# Antibody Fv variants against a bacterial cysteine-rich CPCC domain-containing protein

Target sequence: MKYKCLCCGNYTLPVEPEAAVAFICPVCYWENDVFISSENEPSDENRSLTLLQARENYKKYGACRVELVQYARKPTEDELTGPK

Starting Fv, numbered sequentially along each chain: VH: QVQLVQSGAEVKKPGSSVKVSCKASGGSFSFVLISWVRQAPGQGLEYLGWIYSLNLVTKYNEKFKGRVTITADKSTSTAYMELSSLRSEDTAVYYCAREDRGGSGGGLEIQYWGQGTMVTVSS VL: DVVMTQSPLSLPVTLGQPASISCRSSQSFLHSDGNSRLYWFQQRPGQSPRRLIYKVSNRDSGVPDRFSGSGSGTDFTLKISRVEAEDVGVYYCMQRFRSIPTFGQGTKLEIK

Modelled complex:
């Protein structure tokens, strides 16, 4: 069963976001941070980016940070549509 | 009825290493942080780092990075903390703690503590 | 790092009187769900720490109602309405707002 990444919205997390401690999304490269409590809070694990900033970067560059574009990838069909 | 039982006291010489175990029982060992906290005699609490049981990812307090190694064995529900290059100032009681997901808000939070393990570093 | 500063560090109290312990963080805790990840622990002489208060104001199981927590932003308080002999020990605040939490220095509560 897959769950949505909080940054890119693709179904890449192996467990719910609250339990996906330190999982790195293979699509956008956001490291899931269970210790932040809002989308406006800087994430230490993501070089102090907020989730809102990371989402904007994803829309613009295809990765949560521009320097990670070379490691990011397009989602697979299953990652786009989620569990069947 | 969650319990964390730690290995016994250790006396070590400077320059050596110590490995403390922490066996969890009375609950699921899935989806928990096992964290390590120390307390030097007469001093406060100092957080060392954690391991997440699901994926075995570790995070360390930068003060101890390079000297602390935290591991876990899912089959025995046991976490380990190894501190290397021991110095006299590493003399402390070492605690493991279990952090579970809290209620609403979803964060991990310490709920249970081990009994502590005294590590004495002396020549 | 988030620095947690407790005051006072030593707190002599007469039995039956109130006690108040302050904890300040070097950064404001932003939260959207009404919960800050701020915790209080009690350590009685010779014992492991024990959680008293989770998420600012929630008493843990078995904690007497004379203990209460409050606060927001950078300022948090633990209060004991009427101190009893069993309350002797060291009290620590802790933030769990970051991947590596930090503790306050501790407040040693004594009966005078």
């Amino acid at each position: 069963m897959k769950y949505k990444c909080l940054c890119c919205g693709n179904y890449t997390l192996p467990v719910e976001p609250e339990a996906a401690v330190a999982f790195i999304c293979p699509v956008c490269y956001w490291e899931n941070d269970v210790f932040i409590s809002s989308e406006n809070e800087p994430s230490d694990e993501n070089r102090s980016l907020t989730l809102l900033q990371a989402r904007e970067n994803y829309k613009k560059y295809g990765a949560c940070r521009v320097e990670l574009v070379q490691y990011a990838r397009k989602p697979t069909e299953d990652e786009l549509t989620g569990p069947k | 009825q969650v319990q964390l039982v730690q290995s016994g006291a250790e006396v070590k010489k400077p320059g050596s290493s110590v490995k403390v175990s922490c066996k969890a029982s009375g609950g699921s060992f899935s989806f928990v942080l096992i964290s390590w906290v120390r307390q030097a005699p007469g001093q406060g609490l100092e957080y060392l780092g954690w391991i997440y049981s699901l994926n075995l990812v570790t995070k360390y307090n930068e003060k101890f990075k390079g000297r602390v190694t935290i591991t876990a064995d899912k089959s025995t529900s046991t976490a380990y903390m190894e501190l290397s290059s021991l110095r006299s100032e590493d003399t402390a009681v070492y605690y493991c703690a279990r952090e579970d997901r809290g209620g609403s808000g979803g964060g991990l939070e310490i709920q249970y503590w081990g009994q502590g393990t005294m590590v004495t570093v002396s020549s | 790092d988030v620095v947690m500063t407790q005051s006072p560090l030593s707190l002599p109290v007469t039995l039956g009187q109130p006690a108040s312990i302050s904890c300040r963080s070097s950064q404001s805790f932003l939260h959207s769900d009404g919960n800050s990840r701020l915790y209080w622990f009690q350590q009685r002489p010779g014992q492991s720490p024990r959680r008293l208060i989770y998420k600012v104001s929630n008493r843990d199981s078995g904690v007497p109602d004379r203990f209460s927590g409050s606060g927001s932003g950078t300022d948090f308080t633990l209060k004991i309405s009427r101190v009893e002999a069993e309350d002797v020990g060291v009290y620590y605040c802790m933030q769990r707002f970051r991947s590596i939490p930090t503790f306050g220095q501790g407040t040693k509560l004594e009966i005078k």

All structures and binding outcomes here were computed, and none was measured experimentally.

## CDR-H3 and CDR-L3

The first trial made heavy-chain Arg101Pro, replacing an arginine that formed a salt bridge with target Glu16 and lay against Glu18 and Ala19. The variant was predicted to bind less tightly than the starting design. Proline touched only target Val21, which probably did not make up for the lost charge pair.

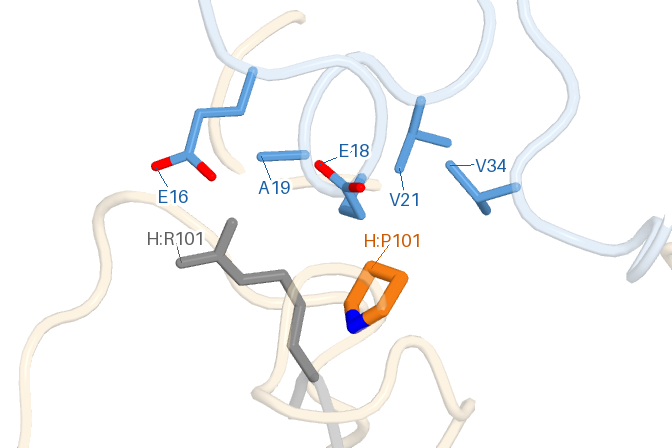
Heavy-chain Arg101Pro, with the old side chain in gray, the new one in orange, and target Glu16, Glu18, Ala19, Val21 and Val34 in blue. Here and below, any dashes link polar atoms that lie close in one sampled model; the discussion ignores those that don't recur across predictions.

Light-chain Arg96Glu reversed the charge of a residue resting on target Phe35. Against the starting design, predicted binding was far weaker. The variant could not be placed reliably on the target. An aromatic face attracts a cation and suits a carboxylate poorly, which may explain the loss.

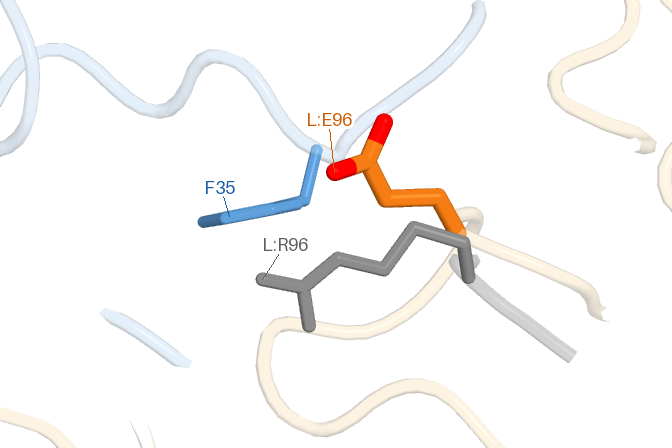
Light-chain Arg96Glu beside target Phe35.

Light-chain Phe97Arg replaced a ring that only grazed target Phe35 and Glu41. With this edit, the modelled binder held the target more firmly, and it became the best design so far. The arginine formed a salt bridge with target Glu41, likely putting an underused position to work.

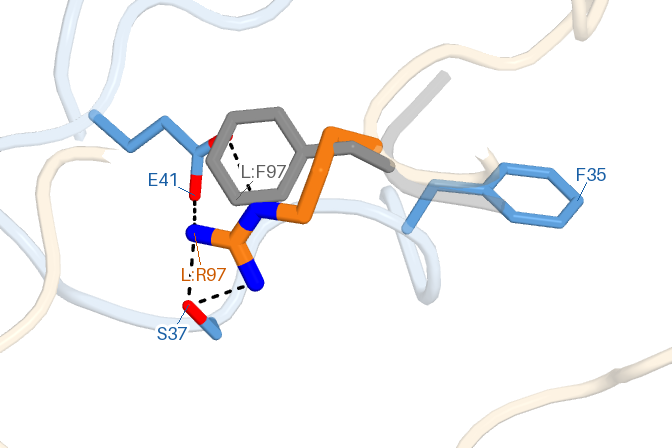
Light-chain Phe97Arg with target Phe35, Ser37 and Glu41.

## CDR-H2 and the contacts around target Phe35

On the design carrying light-chain Arg97, heavy-chain Val57Leu lengthened a side chain that sat against target Ala22. In the predictions, this appeared to compromise binding severely. Leucine still met Ala22, but heavy-chain Leu108 lost its contact with target Phe35. The extra bulk may have shifted the fit across the interface.

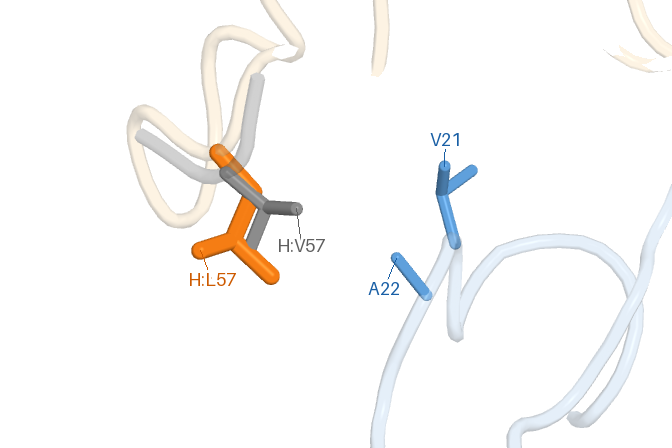
Heavy-chain Val57Leu with target Val21 and Ala22.

Heavy-chain Val57Asp put a charge in place of the same valine next to target Ala22. The computed complex was much weaker than that of the best design so far, and no dependable binding arrangement emerged. Together with the leucine result, this suggested a need for a compact, nonpolar side chain.

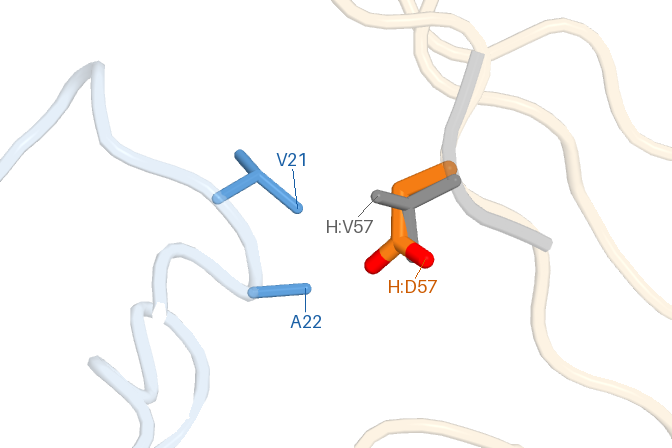
Heavy-chain Val57Asp, overlaid on the earlier design's pose, near target Val21 and Ala22.

Heavy-chain Tyr52Arg replaced a tyrosine that hydrogen-bonded to the backbone of target Ala19 and leaned on Val21. This variant was predicted to bind far less tightly than the best design so far. Its position on the target was uncertain, but a flexible, charged arginine probably could not stand in for a rigid ring with a well-placed hydroxyl.

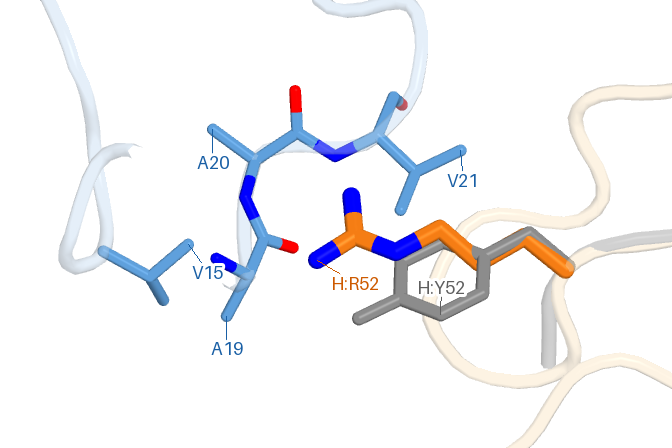
Heavy-chain Tyr52Arg, overlaid on the earlier design's pose, with target Val15, Ala19, Ala20 and Val21.

Light-chain Arg96Leu exchanged the arginine on target Phe35 for an aliphatic residue. Compared with the best design so far, predicted binding was much weaker, and the model gave no trustworthy placement. Since both leucine and glutamate fell short, arginine's reach or positive charge seemed to matter.

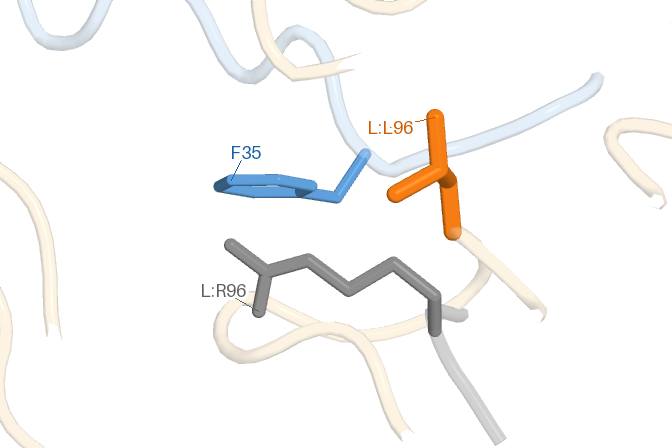
Light-chain Arg96Leu beside target Phe35.

Heavy-chain Asn55Phe replaced an asparagine that hydrogen-bonded to the backbone of target Val21. The modelled binder held the target more firmly, and the edit was carried forward. The ring contacted target Pro14, Ala20, Val21 and Phe23, while light-chain Arg98 gained packing against target Asp44. Covering the nonpolar patch was probably worth more than the hydrogen bond.

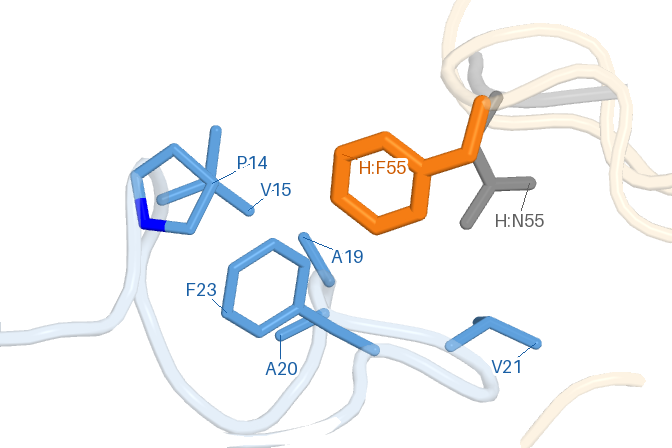
Heavy-chain Asn55Phe with target Pro14, Ala20, Val21 and Phe23.

Light-chain Arg96Phe put an aromatic ring where arginine met target Phe35. The edit appeared to cut predicted binding sharply relative to the best design so far. The ring still touched Phe35, and heavy-chain Arg101 picked up target Val34, but light-chain Arg37 lost its hydrogen bond to the Phe35 backbone. Contact alone seemed insufficient: all three replacements lacked arginine's positive charge, consistent with a cation–π interaction.

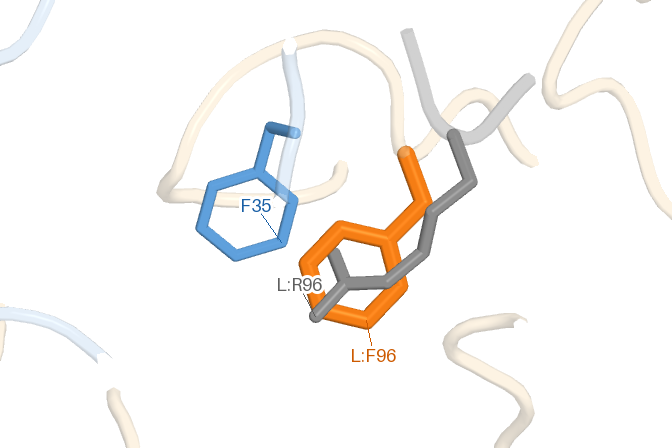
Light-chain Arg96Phe beside target Phe35.

## The heavy-chain loops and CDR-L1

The next trial combined heavy-chain Leu54Tyr + heavy-chain Leu108Phe + light-chain Ser32Thr. The old residues touched target Val15, Phe35 and Glu41, respectively. With these edits introduced, the computed complex was tighter, and all three joined the best design so far.

Heavy-chain Tyr54 stayed on target Val15, and heavy-chain Phe108 settled against target Val21 and Val34. Next to it, heavy-chain Gly107 gained a backbone-to-backbone hydrogen bond with Val34. Light-chain Thr32 only brushed target Ser37, and light-chain Arg97 lost its salt bridge. The new CDR-H3 contacts may have outweighed that loss, though no single edit could be credited.

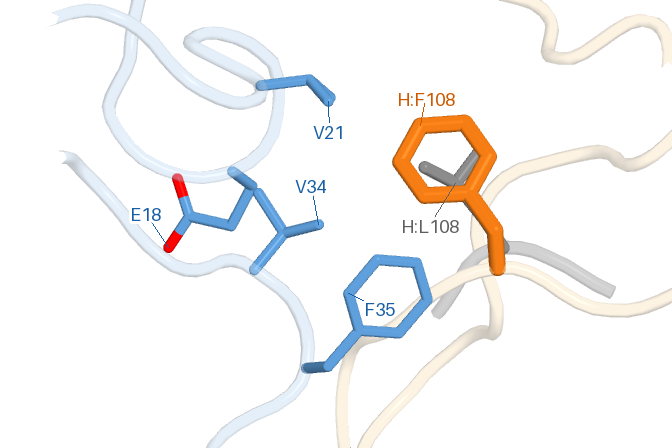
Heavy-chain Leu108Phe with target Glu18, Val21, Val34 and Phe35.

Heavy-chain Phe55Asn + Arg101Phe + Phe108Leu restored two starting residues and swapped a charge for a ring. Phe55 had covered the patch around target Pro14 and Phe23, Arg101 had paired with target Glu16 and touched Glu18, and Phe108 had met target Val21 and Val34. The variant was predicted to bind far less tightly than the best design so far.

In the heavy chain, Asn55 again hydrogen-bonded to target Val21, Leu108 returned to target Phe35, and Phe101 lay on target Glu18 and Ala19. Light-chain Arg97 recovered its salt bridge, but heavy-chain Gly107 lost its hydrogen bond and heavy-chain Phe31 left target Ala19. Reduced nonpolar cover and the missing Glu16 pairing could both have contributed.

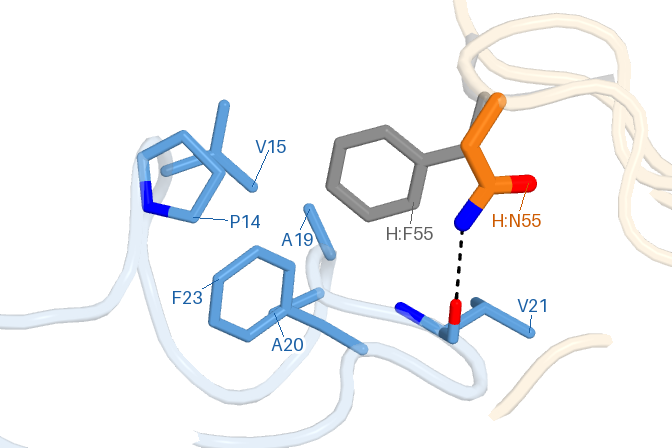
Heavy-chain Phe55Asn with target Pro14, Ala20, Val21 and Phe23.

Another trial made heavy-chain Leu33Tyr + heavy-chain Phe55Arg + light-chain Thr32Val. The leucine had skimmed target Val21 and Phe35, the phenylalanine had covered the nonpolar patch, and the threonine had just reached target Ser37. Against the best design so far, predicted binding was far weaker. No reliable complex was obtained, so contacts could not explain the result. A charge on the nonpolar patch or crowding by the tyrosine were possible causes.

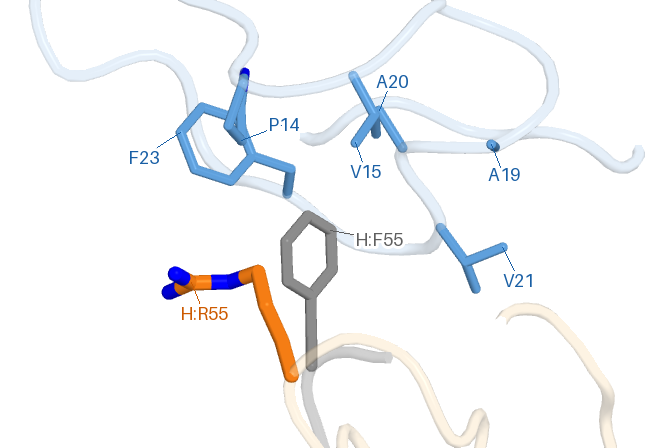
Heavy-chain Phe55Arg, overlaid on the earlier design's pose, with target Pro14, Ala20, Val21 and Phe23.

Heavy-chain Phe55Ile + light-chain Leu30Lys + light-chain Arg37Asp changed the same ring, a leucine in slight contact with target Glu41, and an arginine that rested on target Phe35 and hydrogen-bonded to its backbone. The modelled binder held the target much less firmly than the best design so far did.

Isoleucine reached only target Phe23, and neither new light-chain residue kept a consistent contact. Light-chain Thr32 gained hydrogen bonding and packing with target Glu41, but heavy-chain Lys59 lost packing against target Glu45, and heavy-chain Arg101 lost its salt bridge. Poorer cover of the patch and a looser hold on Phe35 were plausible causes that could not be separated.

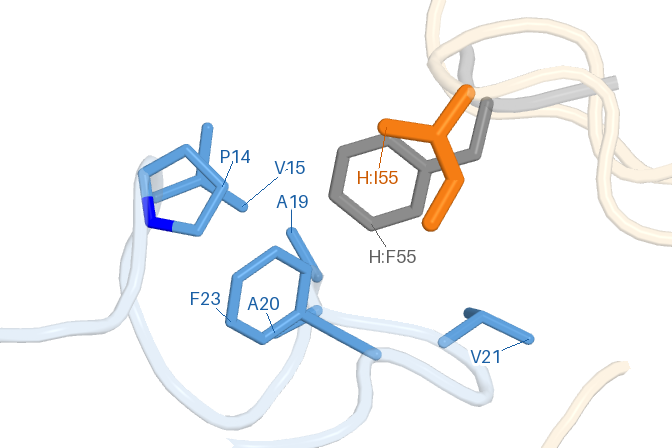
Heavy-chain Phe55Ile with target Pro14, Ala20, Val21 and Phe23.

## The CDR-H3 glycines

Heavy-chain Gly105Asn added a side chain where glycine had scarcely met target Ser37. The edit appeared about neutral for predicted binding and was not kept. Asparagine made no lasting target contact, although light-chain His31 gained a hydrogen bond to Ser37. The position probably lay at the edge of the interface.

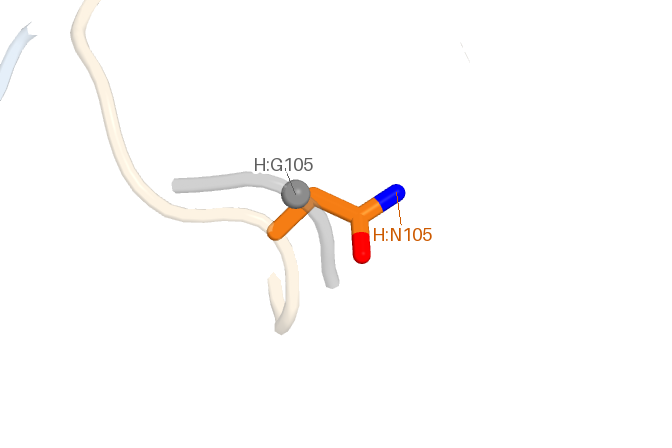
Heavy-chain Gly105Asn, with no target residue near enough to be drawn.

Heavy-chain Gly106Ala + heavy-chain Gly107Pro + light-chain Arg97Lys replaced a glycine that grazed target Val34, the glycine hydrogen-bonded to the Val34 backbone, and an arginine now only brushing target Phe35 and Glu41. The computed complex was about as tight as that of the best design so far, and the edits were not kept.

Neither alanine nor proline engaged the target steadily, and lysine only skimmed Phe35. Proline lacks a backbone NH and restricts loop shape, so the unchanged outcome suggested that the glycine's hydrogen bond was dispensable, or that a stiffer loop offset its loss.

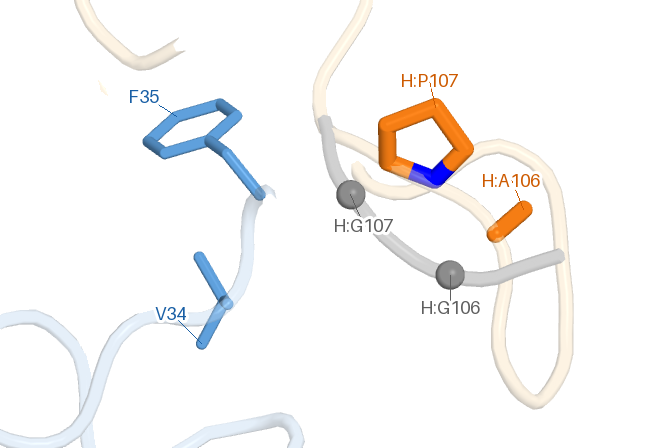
Heavy-chain Gly106Ala + Gly107Pro with target Val34 and Phe35.

## The whole interface

The best design overall carried heavy-chain Leu54Tyr + Asn55Phe + Leu108Phe and light-chain Ser32Thr + Phe97Arg. It was predicted to bind far better than the start, with a confidently modelled interface.

Its sequence: VH: QVQLVQSGAEVKKPGSSVKVSCKASGGSFSFVLISWVRQAPGQGLEYLGWIYSYFLVTKYNEKFKGRVTITADKSTSTAYMELSSLRSEDTAVYYCAREDRGGSGGGFEIQYWGQGTMVTVSS VL: DVVMTQSPLSLPVTLGQPASISCRSSQSFLHTDGNSRLYWFQQRPGQSPRRLIYKVSNRDSGVPDRFSGSGSGTDFTLKISRVEAEDVGVYYCMQRRRSIPTFGQGTKLEIK

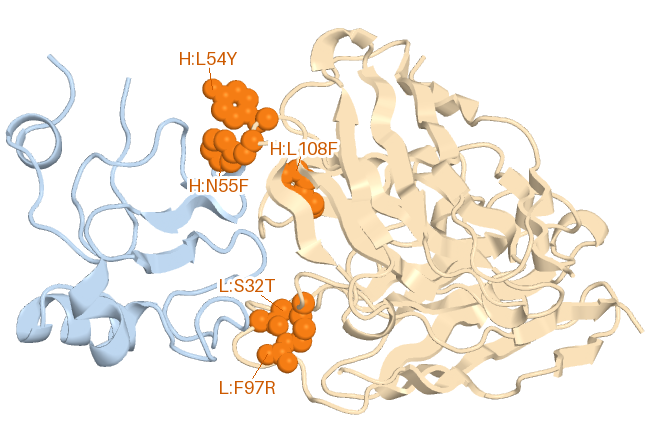
The final complex, with the target in pale blue, the binder in pale orange, and side chains that differ from the start as orange spheres.

The predictions favored aromatic cover of the target's nonpolar residues between Pro14 and Phe23. Heavy-chain Tyr52 and Phe55 had the clearest support, with a compact valine at heavy-chain position 57. Heavy-chain Phe31, Trp50, Tyr54 and Phe108 added packing but were never tested alone.

Around target Phe35, the predictions favored arginine at light-chain position 96 and, less certainly, 37. Basic residues also met the target's acids: heavy-chain Arg101 paired with Glu16, heavy-chain Lys59 with Glu31 and Glu45, and light-chain Arg98 with Asp44. Arginine outranked phenylalanine at light-chain position 97, although its salt bridge did not persist.

Heavy-chain positions 105 to 107 tolerated the changes tried. The predictions argued against enlarging or charging heavy-chain Val57, giving up the rings at heavy-chain positions 52 and 55, or removing the positive charge of heavy-chain Arg101 or light-chain Arg96.